# Antibody variants against a PadR-family regulator

The target was a DNA-binding transcriptional regulator of the PadR family, from Bacteroidota. Its site joined a loop and neighboring helices to a stretch of β-strands, mixing charged side chains with aromatic and aliphatic ones.

Target sequence: MYSKELLKGTLSVIVLNILAENGRMYGYEIFQKVKELSDGKILLKDGSLYPALQKMKKEGLLTCEEVYIGKRIRKYYLLTKKGKEEKVHYLEELQDFIATISKVINPQLKIS

Starting antibody Fv: VH: QITLKESGPTLVKPTQTLTLTCTVSGFSVSSATIHWIRQPPGKALEWLGVIWPGGEKFYNAAFMSRLTITKDNSKNQVVLTMNNMDPVDTATYYCAREVESPLAFDYWGQGTLVTVSS VL: DIQMTQSPSSLSASVGDRVTITCKASQDVRKLLAWYQQKPGKAPKLLIYDASKRHTGVPDRFSGSGYGTDFTFTISSLQPEDIATYFCQQLRKAPFTFGQGTKLEIK

Predicted structure:
């Protein structure tokens, strides 16, 4: 299990990748797919996933289609063109960040 | 490979309860949305209801007083129960999977004809 | 409930003809509309989803268009194997209702 602080910076990239690979999904499906792919190590709990989805929608990275179930609404999320394009950028930035952090926390191998 | 198969009685008497089982392979019902649809001979398809991965259900109001959909994740099965069958309920009954990407039904069972008569 | 009305109910055409079928929803379904092909004794087969997108493996002679309440399905050049009943389905609001179908026959 990862801390909230560690996950907070990566949530957008995780959601972008999930939607890019799987297409249109509703919140429960996104949660289940992330849980599956992370072998249970990443659980997008109540209060973290939906605020992230709303923020990404406001930024134009995804849209949602509303399906009516009686008086309830189920929201399905799909990447916009901008979201697909930004995914590549965000993934590259994250990869570079991980590589950089790895050097910072594992600086040895100067001897021999 | 993905398959769905409906099984159960092919002949039911009026007033009896119909129970049909949809057995799926190639995916898990715990992560899939399964719908039930029927087609009376020579007539249009009628949507009956749905069960979602989390177990939430929704039924067509025209049938909801007689209809129950349940699932058993360990057996990879979805079960349709319809009470008080009438000859007008004679139809081919299908289970179908909703695609994760597009909202549509991409995989259907072969269907099972259920005849309701004395 | 959202009613789906197809026209025509039946249609005769020759091989090579352009075939057009329409579907009208009683309420706005946006793009949440699918088209299916059903041959006698068989389960329906998905052709078009999101009003205009072809499902995997579907020949490009099949196409769809529309948004909101009025939708069109087209076979650009009819082939002998396209003889079937075609129907639409809305996925905007449960119950996810189907059109009555259009039976397509060879002249």
């Amino acid at each position: 299990m990862y801390s909230k602080e560690l996950l907070k910076g990566t949530l957008s990239v995780i959601v972008l990748n999930i939607l890019a690979e799987n297409g249109r999904m509703y919140g429960y499906e996104i949660f289940q797919k992330v849980k599956e792919l992370s072998d249970g190590k990443i659980l997008l709990k109540d209060g973290s996933l939906y605020p992230a989805l709303q923020k990404m929608k406001k930024e134009g990275l995804l849209t949602c289609e509303e399906v009516y179930i009686g008086k309830r609404i189920r929201k399905y999320y799909l990447l916009t063109k901008k979201g697909k394009e930004e995914k590549v950028h965000y993934l590259e930035e994250l990869q570079d960040f991980i590589a950089t952090i790895s050097k910072v926390i594992n600086p040895q191998l100067k001897i021999s | 490979q993905i398959t769905l198969k409906e099984s159960g009685p092919t002949l039911v008497k009026p007033t009896q309860t119909l129970t049909l089982t949809c057995t799926v392979s190639g995916f898990s019902v715990s992560s899939a949305t399964i719908h039930w649809i029927r087609q009376p001979p020579g007539k249009a398809l009628e949507w009956l209801g749905v069960i979602w991965p989390g177990g939430e259900k929704f039924y067509n109001a025209a049938f909801m007083s007689r209809l129950t959909i349940t699932k058993d994740n360990s057996k990879n099965q979805v079960v349709l129960t319809m009470n008080n069958m009438d000859p007008v309920d004679t139809a081919t009954y299908y289970c179908a999977r909703e695609v994760e990407s597009p909202l549509a039904f991409d995989y259907w069972g072969q269907g099972t004809l259920v005849t309701v008569s004395s | 409930d959202i009613q789906m009305t197809q026209s025509p109910s039946s249609l005769s055409a020759s091989v090579g003809d352009r075939v057009t079928i329409t579907c009208k929803a009683s309420q706005d379904v946006r793009k949440l509309l699918a088209w299916y092909q059903q041959k006698p004794g068989k389960a329906p087969k998905l052709l078009i989803y999101d009003a205009s997108k072809r499902h995997t493996g579907v020949p490009d002679r099949f196409s769809g268009s529309g948004y909101g309440t009025d939708f069109t399905f087209t076979i650009s050049s009819l082939q002998p194997e396209d003889i079937a009943t075609y129907f639409c389905q809305q996925l905007r609001k449960a119950p996810f209702t189907f059109g009555q179908g259009t039976k397509l026959e060879i002249k």

Every structure and outcome here was computed, and none was measured. Antibody residues carry H: for the heavy chain or L: for the light chain, and target residues have no prefix. Numbering is sequential along each chain. Each design was made from, and compared with, the best design so far, called the template.

## CDR-H2 and the light-chain loops

Design 1, H:E56→S, scored below the starting template. The glutamate in CDR-H2 had formed a salt bridge with target R74, and serine is both shorter and uncharged. The mutant could not be placed reliably on the target, so loss of that pairing was only an inferred cause.

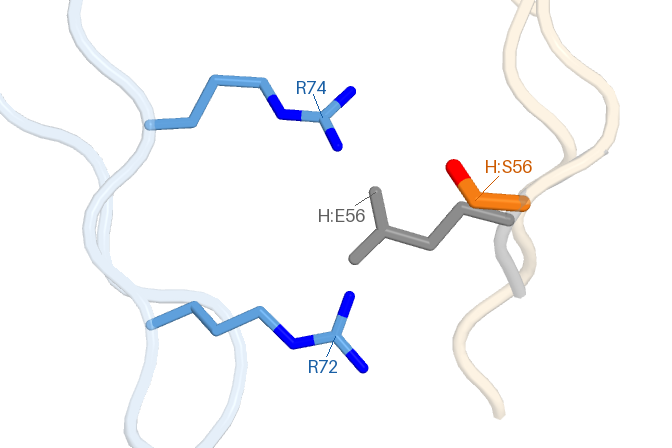
H:E56→S beside target R72 and R74, with the old side chain in gray, the new one in orange and target residues in blue. These views use one predicted model apiece and draw its polar contacts as dashes; only those that persist from model to model count as bonds in the text.

Design 2 made H:E56→Y and gave a large predicted loss. Again no dependable pose emerged. With both a small and a bulky neutral residue disfavored, the negative charge facing R74 seemed to be what mattered here.

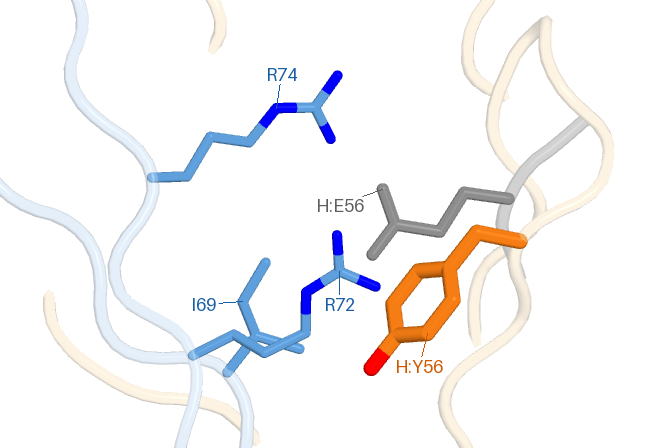
H:E56→Y with target I69, R72 and R74.

Design 3 combined H:W52→M with L:D50→Y and underperformed in silico. The tryptophan had lain against Y26, I69 and R74, whereas methionine reached only R74. In CDR-L2, tyrosine traded the aspartate's salt bridge to R24 for packing against R24 and E65 and a hydrogen bond to E65. Nearby, H:E56 and H:F58 gained contact with R72, while H:F58 left G70 and L:L32 left E65. Either the smaller packing surface or the missing charge could have been responsible.

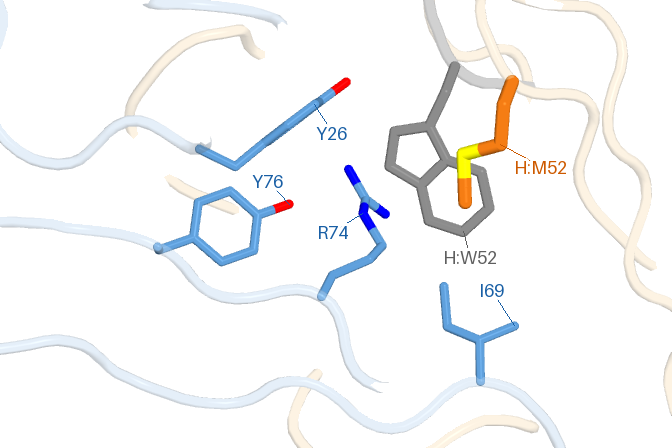
H:W52→M among target Y26, I69, R74 and Y76.

With H:F58→S in design 4, predicted binding was much weaker. The phenyl ring had covered I69 and G70, a nonpolar patch that a small hydroxyl side chain would probably leave exposed. The new pose was too uncertain to confirm this.

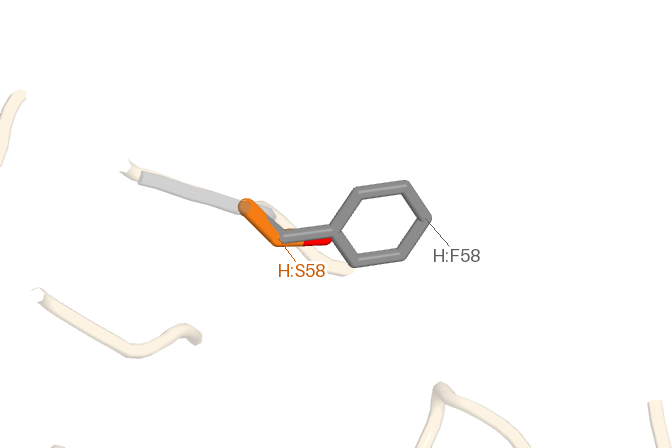
H:F58→S, with the old binder laid onto the new pose and no target residue near enough to draw.

Design 5 carried L:R30→N and L:L32→H in CDR-L1 and was strongly disfavored by the calculation. Both original residues had rested against E65, and the arginine had also formed a salt bridge with it. The pair removed a positive charge and made a nonpolar contact polar, but no trustworthy complex emerged and their effects could not be separated.

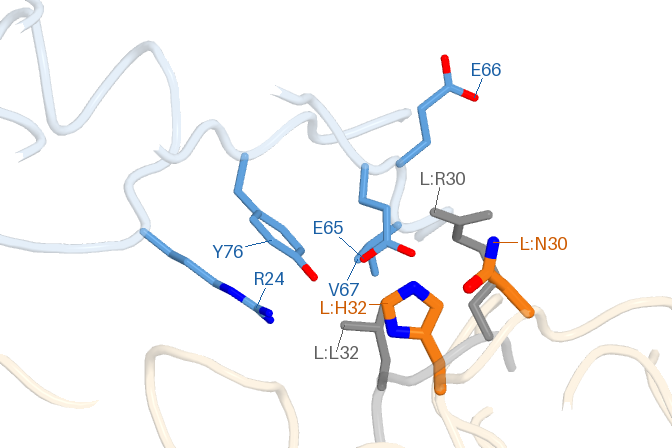
L:R30→N and L:L32→H with target R24, E65, E66, V67 and Y76.

Design 6, L:L32→M with L:L91→I, brought a predicted loss. Methionine kept the E65 contact and added V67, while position L:91 only grazed V67 with either side chain. The salt bridge from L:R30 to E65 disappeared, which may have outweighed both the added packing and the easing of a like-charge approach between L:K31 and R24.

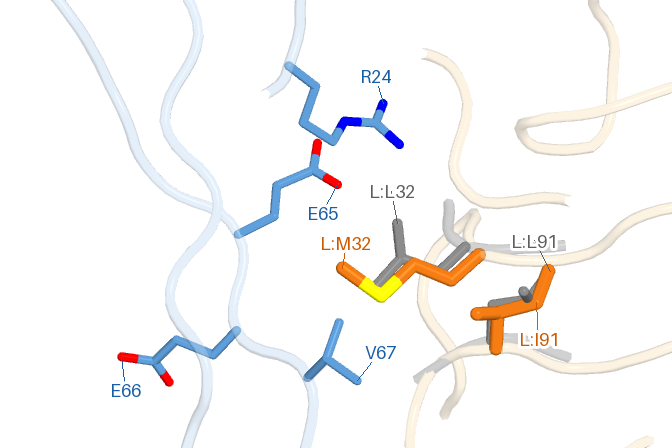
L:L32→M and L:L91→I near target R24, E65, E66 and V67.

Design 7 made H:W52→Q alone and scored far below the template. Its placement was unreliable, but glutamine plausibly could not replace the broad indole surface against Y26, I69 and R74. This single mutation showed that the position mattered in its own right.

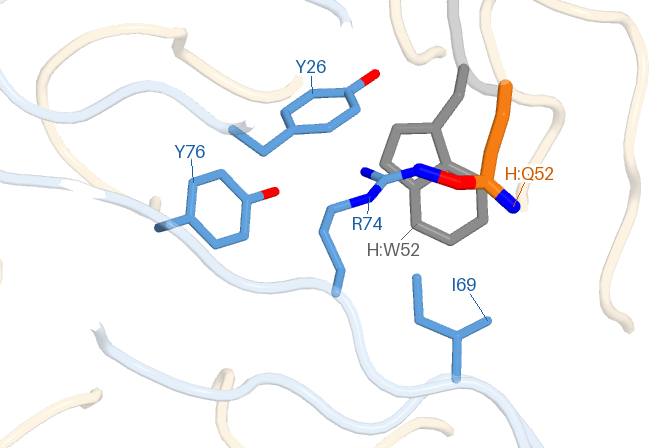
H:W52→Q with target Y26, I69, R74 and Y76.

Pairing H:F58→N with L:L32→Y in design 8 produced a large predicted loss. The old side chains had met I69 and G70, and E65, respectively; the new ones could not be located with confidence. Asparagine removed the same ring as serine had in design 4, although the bulkier tyrosine might also have contributed.

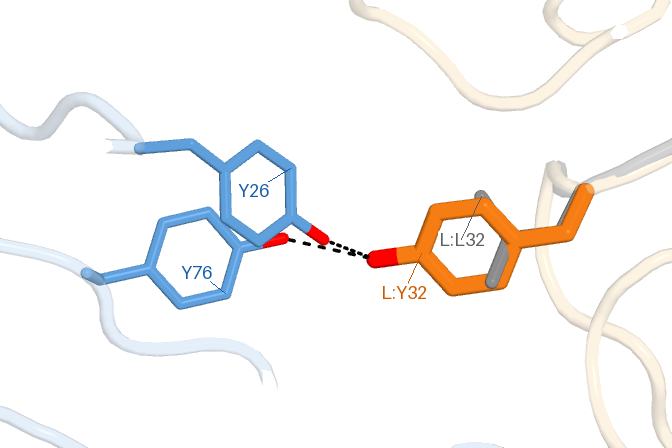
L:L32→Y with target Y26 and Y76, the old binder laid onto the new pose.

Design 9, H:W52→L plus L:A94→I, underperformed badly in silico. There was no dependable pose to inspect. Leucine kept position H:52 nonpolar but offered less surface than tryptophan. In CDR-L3, L:A94 had shared a backbone hydrogen bond with Y68, and a branched side chain might have hindered that close approach. Neither mutation could be blamed alone.

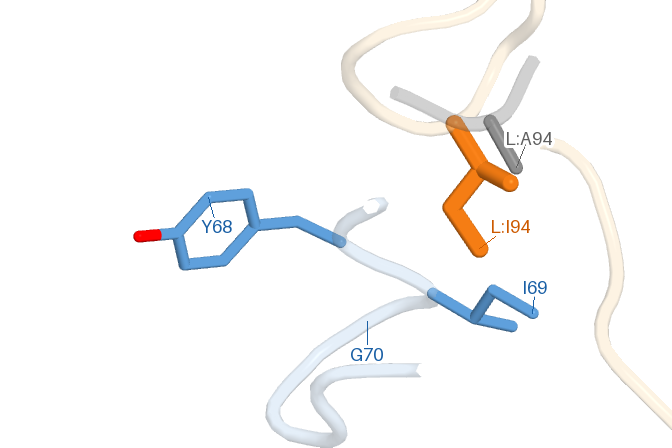
L:A94→I beside target Y68, I69 and G70.

## CDR-H3 and CDR-L3

Design 10 introduced H:P102→L and scored above the template. Proline had only brushed R24, whereas leucine made a backbone hydrogen bond to it, and neighboring H:S101 gained one too. Proline restricts the main chain and lacks an amide hydrogen, so replacing it probably let CDR-H3 settle around R24. The gain came although H:E98 lost its hydrogen bond to Y76 and H:E100 moved close to the like-charged E29. This design became the template.

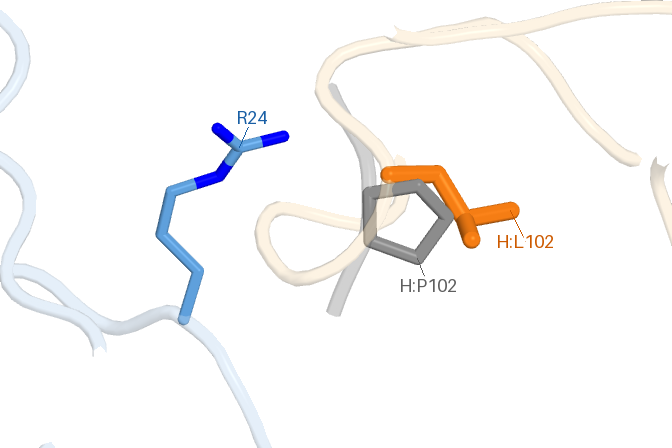
H:P102→L next to target R24.

In design 11, H:S101→E made predicted binding much weaker. Serine had nestled against G23 and R24, hydrogen bonding to R24 through its backbone. Glutamate kept the G23 contact and some of that bonding, but the main-chain pairing with R24 was lost, as was the bond from H:L102. The larger, charged residue appeared to disturb the loop's fit.

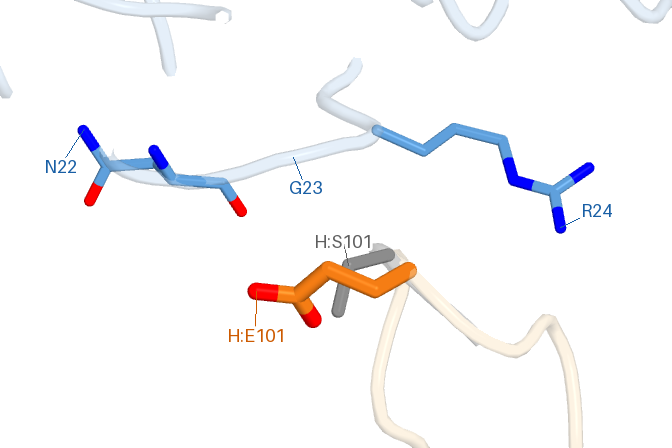
H:S101→E with target N22, G23 and R24.

Design 12, L:R92→K, scored about level with the template and was not carried forward. Lysine reproduced the arginine's hydrogen bond to the E66 backbone, its main-chain pairing with Y68 and its packing against that tyrosine. Either long, basic side chain seemed to suit this strand.

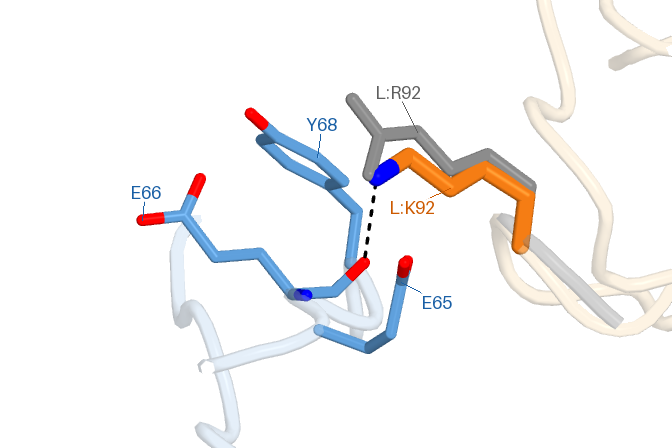
L:R92→K alongside target E65, E66 and Y68.

The calculation strongly disfavored H:S101→D in design 13. Aspartate made only glancing contact with R24, and H:L102 again lost its backbone bond to that residue. Both acids had now fared poorly beside an arginine, suggesting that backbone geometry counted for more here than an opposite charge.

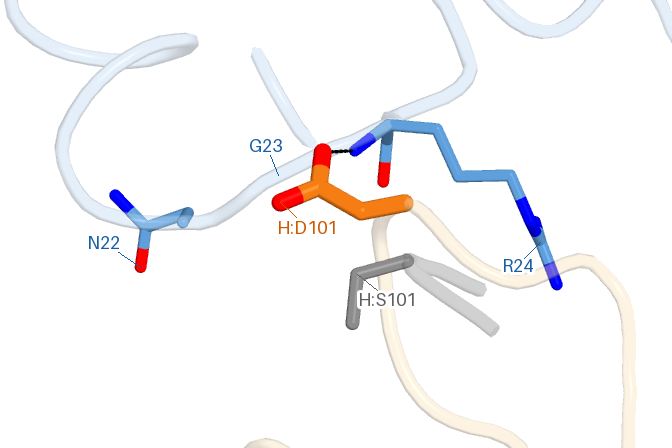
H:S101→D with target N22, G23 and R24.

## Across the heavy- and light-chain contacts

Design 14 joined H:F58→T to L:D50→W and scored far below the template. The mutations removed the ring that had covered I69 and G70 and the carboxylate that had paired with R24, and the resulting pose was uncertain. The outcome agreed with earlier losses at both positions, although L:D50 had never been changed alone.

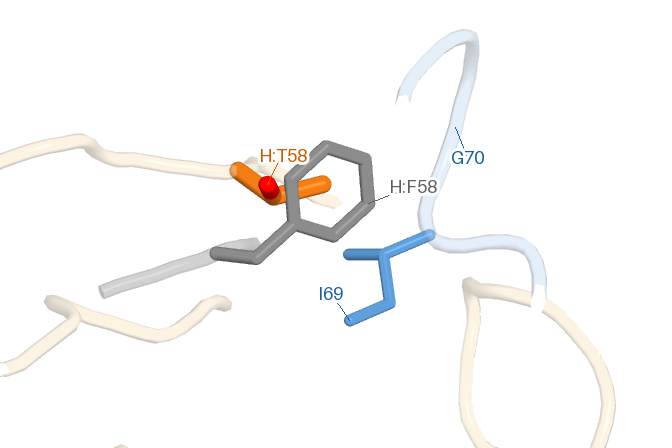
H:F58→T near target I69 and G70.

Design 15, H:E100→G with L:R30→K, gave a predicted gain. Glycine kept the backbone hydrogen bond to R24 and gave up the glutamate's packing against Y26, E29 and Y76, but it also removed a negative charge beside E29. L:K30 made no lasting target contact, and L:K31 took over the salt bridge to E65. Meanwhile L:D50 drew near the like-charged E65, H:S101 left G23 and L:L32 left E65. Relief of repulsion at E29 was a plausible cause, though neither mutation was tested alone. Both entered the template.

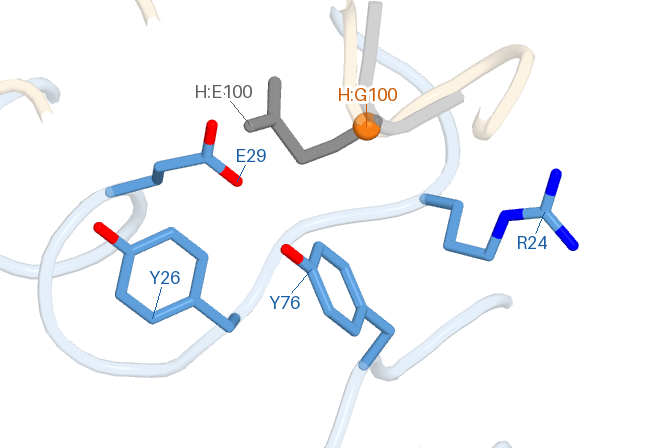
H:E100→G among target R24, Y26, E29 and Y76.

Design 16 made H:G100→S and outperformed that template in silico. Serine retained the backbone bond to R24, added a hydrogen bond to E29 and restored contact with Y76, while H:L103 lost a contact with V67. A small, neutral hydroxyl apparently suited the acidic neighbor that glutamate would have repelled and glycine could not reach. The mutation was kept.

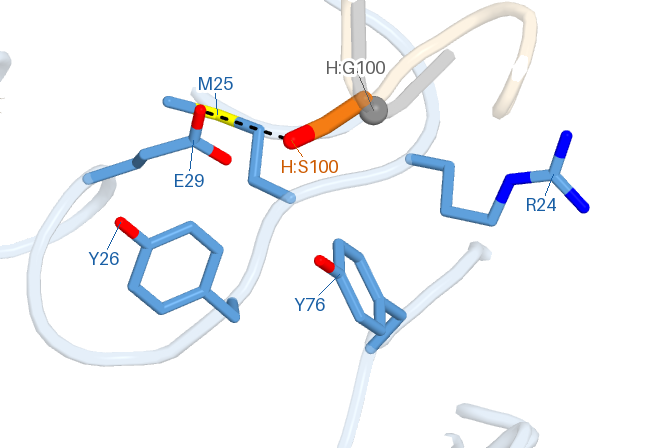
H:G100→S with target R24, M25, Y26, E29 and Y76.

## The whole interface

Design 16 was the best overall, carrying H:E100→S, H:P102→L and L:R30→K relative to the start. Its predicted binding was much stronger than that of the starting design, and its interface was modelled with confidence.

Final antibody Fv: VH: QITLKESGPTLVKPTQTLTLTCTVSGFSVSSATIHWIRQPPGKALEWLGVIWPGGEKFYNAAFMSRLTITKDNSKNQVVLTMNNMDPVDTATYYCAREVSSLLAFDYWGQGTLVTVSS VL: DIQMTQSPSSLSASVGDRVTITCKASQDVKKLLAWYQQKPGKAPKLLIYDASKRHTGVPDRFSGSGYGTDFTFTISSLQPEDIATYFCQQLRKAPFTFGQGTKLEIK

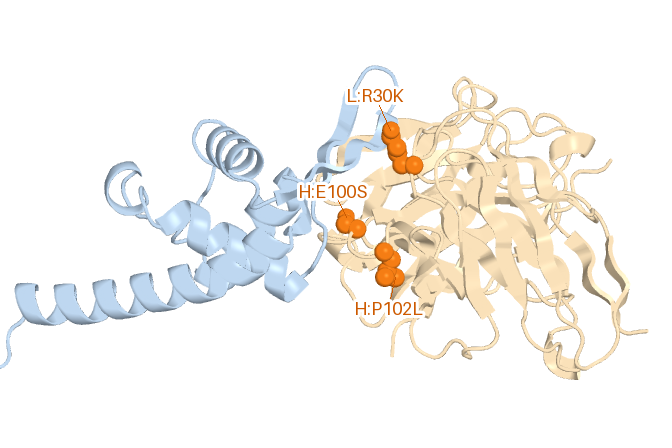
The whole final complex, with the target in pale blue, the binder in pale orange and side chains that differ from the start as orange spheres.

In CDR-H2, the predictions favored large aromatic residues and an acid: H:W52 against I69 and R74, H:F58 over I69 and G70, and H:E56 pairing with R72 and R74. In CDR-H3, they favored a backbone able to hydrogen bond to R24, with leucine over proline at H:102, serine at H:101 and a small hydrogen-bond donor at H:100 facing E29. H:L103 added nonpolar contact with R24 and Y76.

On the light chain, the favored arrangement matched charges, L:D50 with R24 and a basic CDR-L1 residue with E65, although those positions were never tested singly. CDR-L3 paired its backbone with Y68 through L:92 and L:A94, accepted arginine or lysine at L:92, and set L:F96 against V67.

The predictions argued against shrinking the aromatics at H:52 and H:58, neutralizing H:56 or placing an acid at H:101, and more tentatively against an acid at H:100.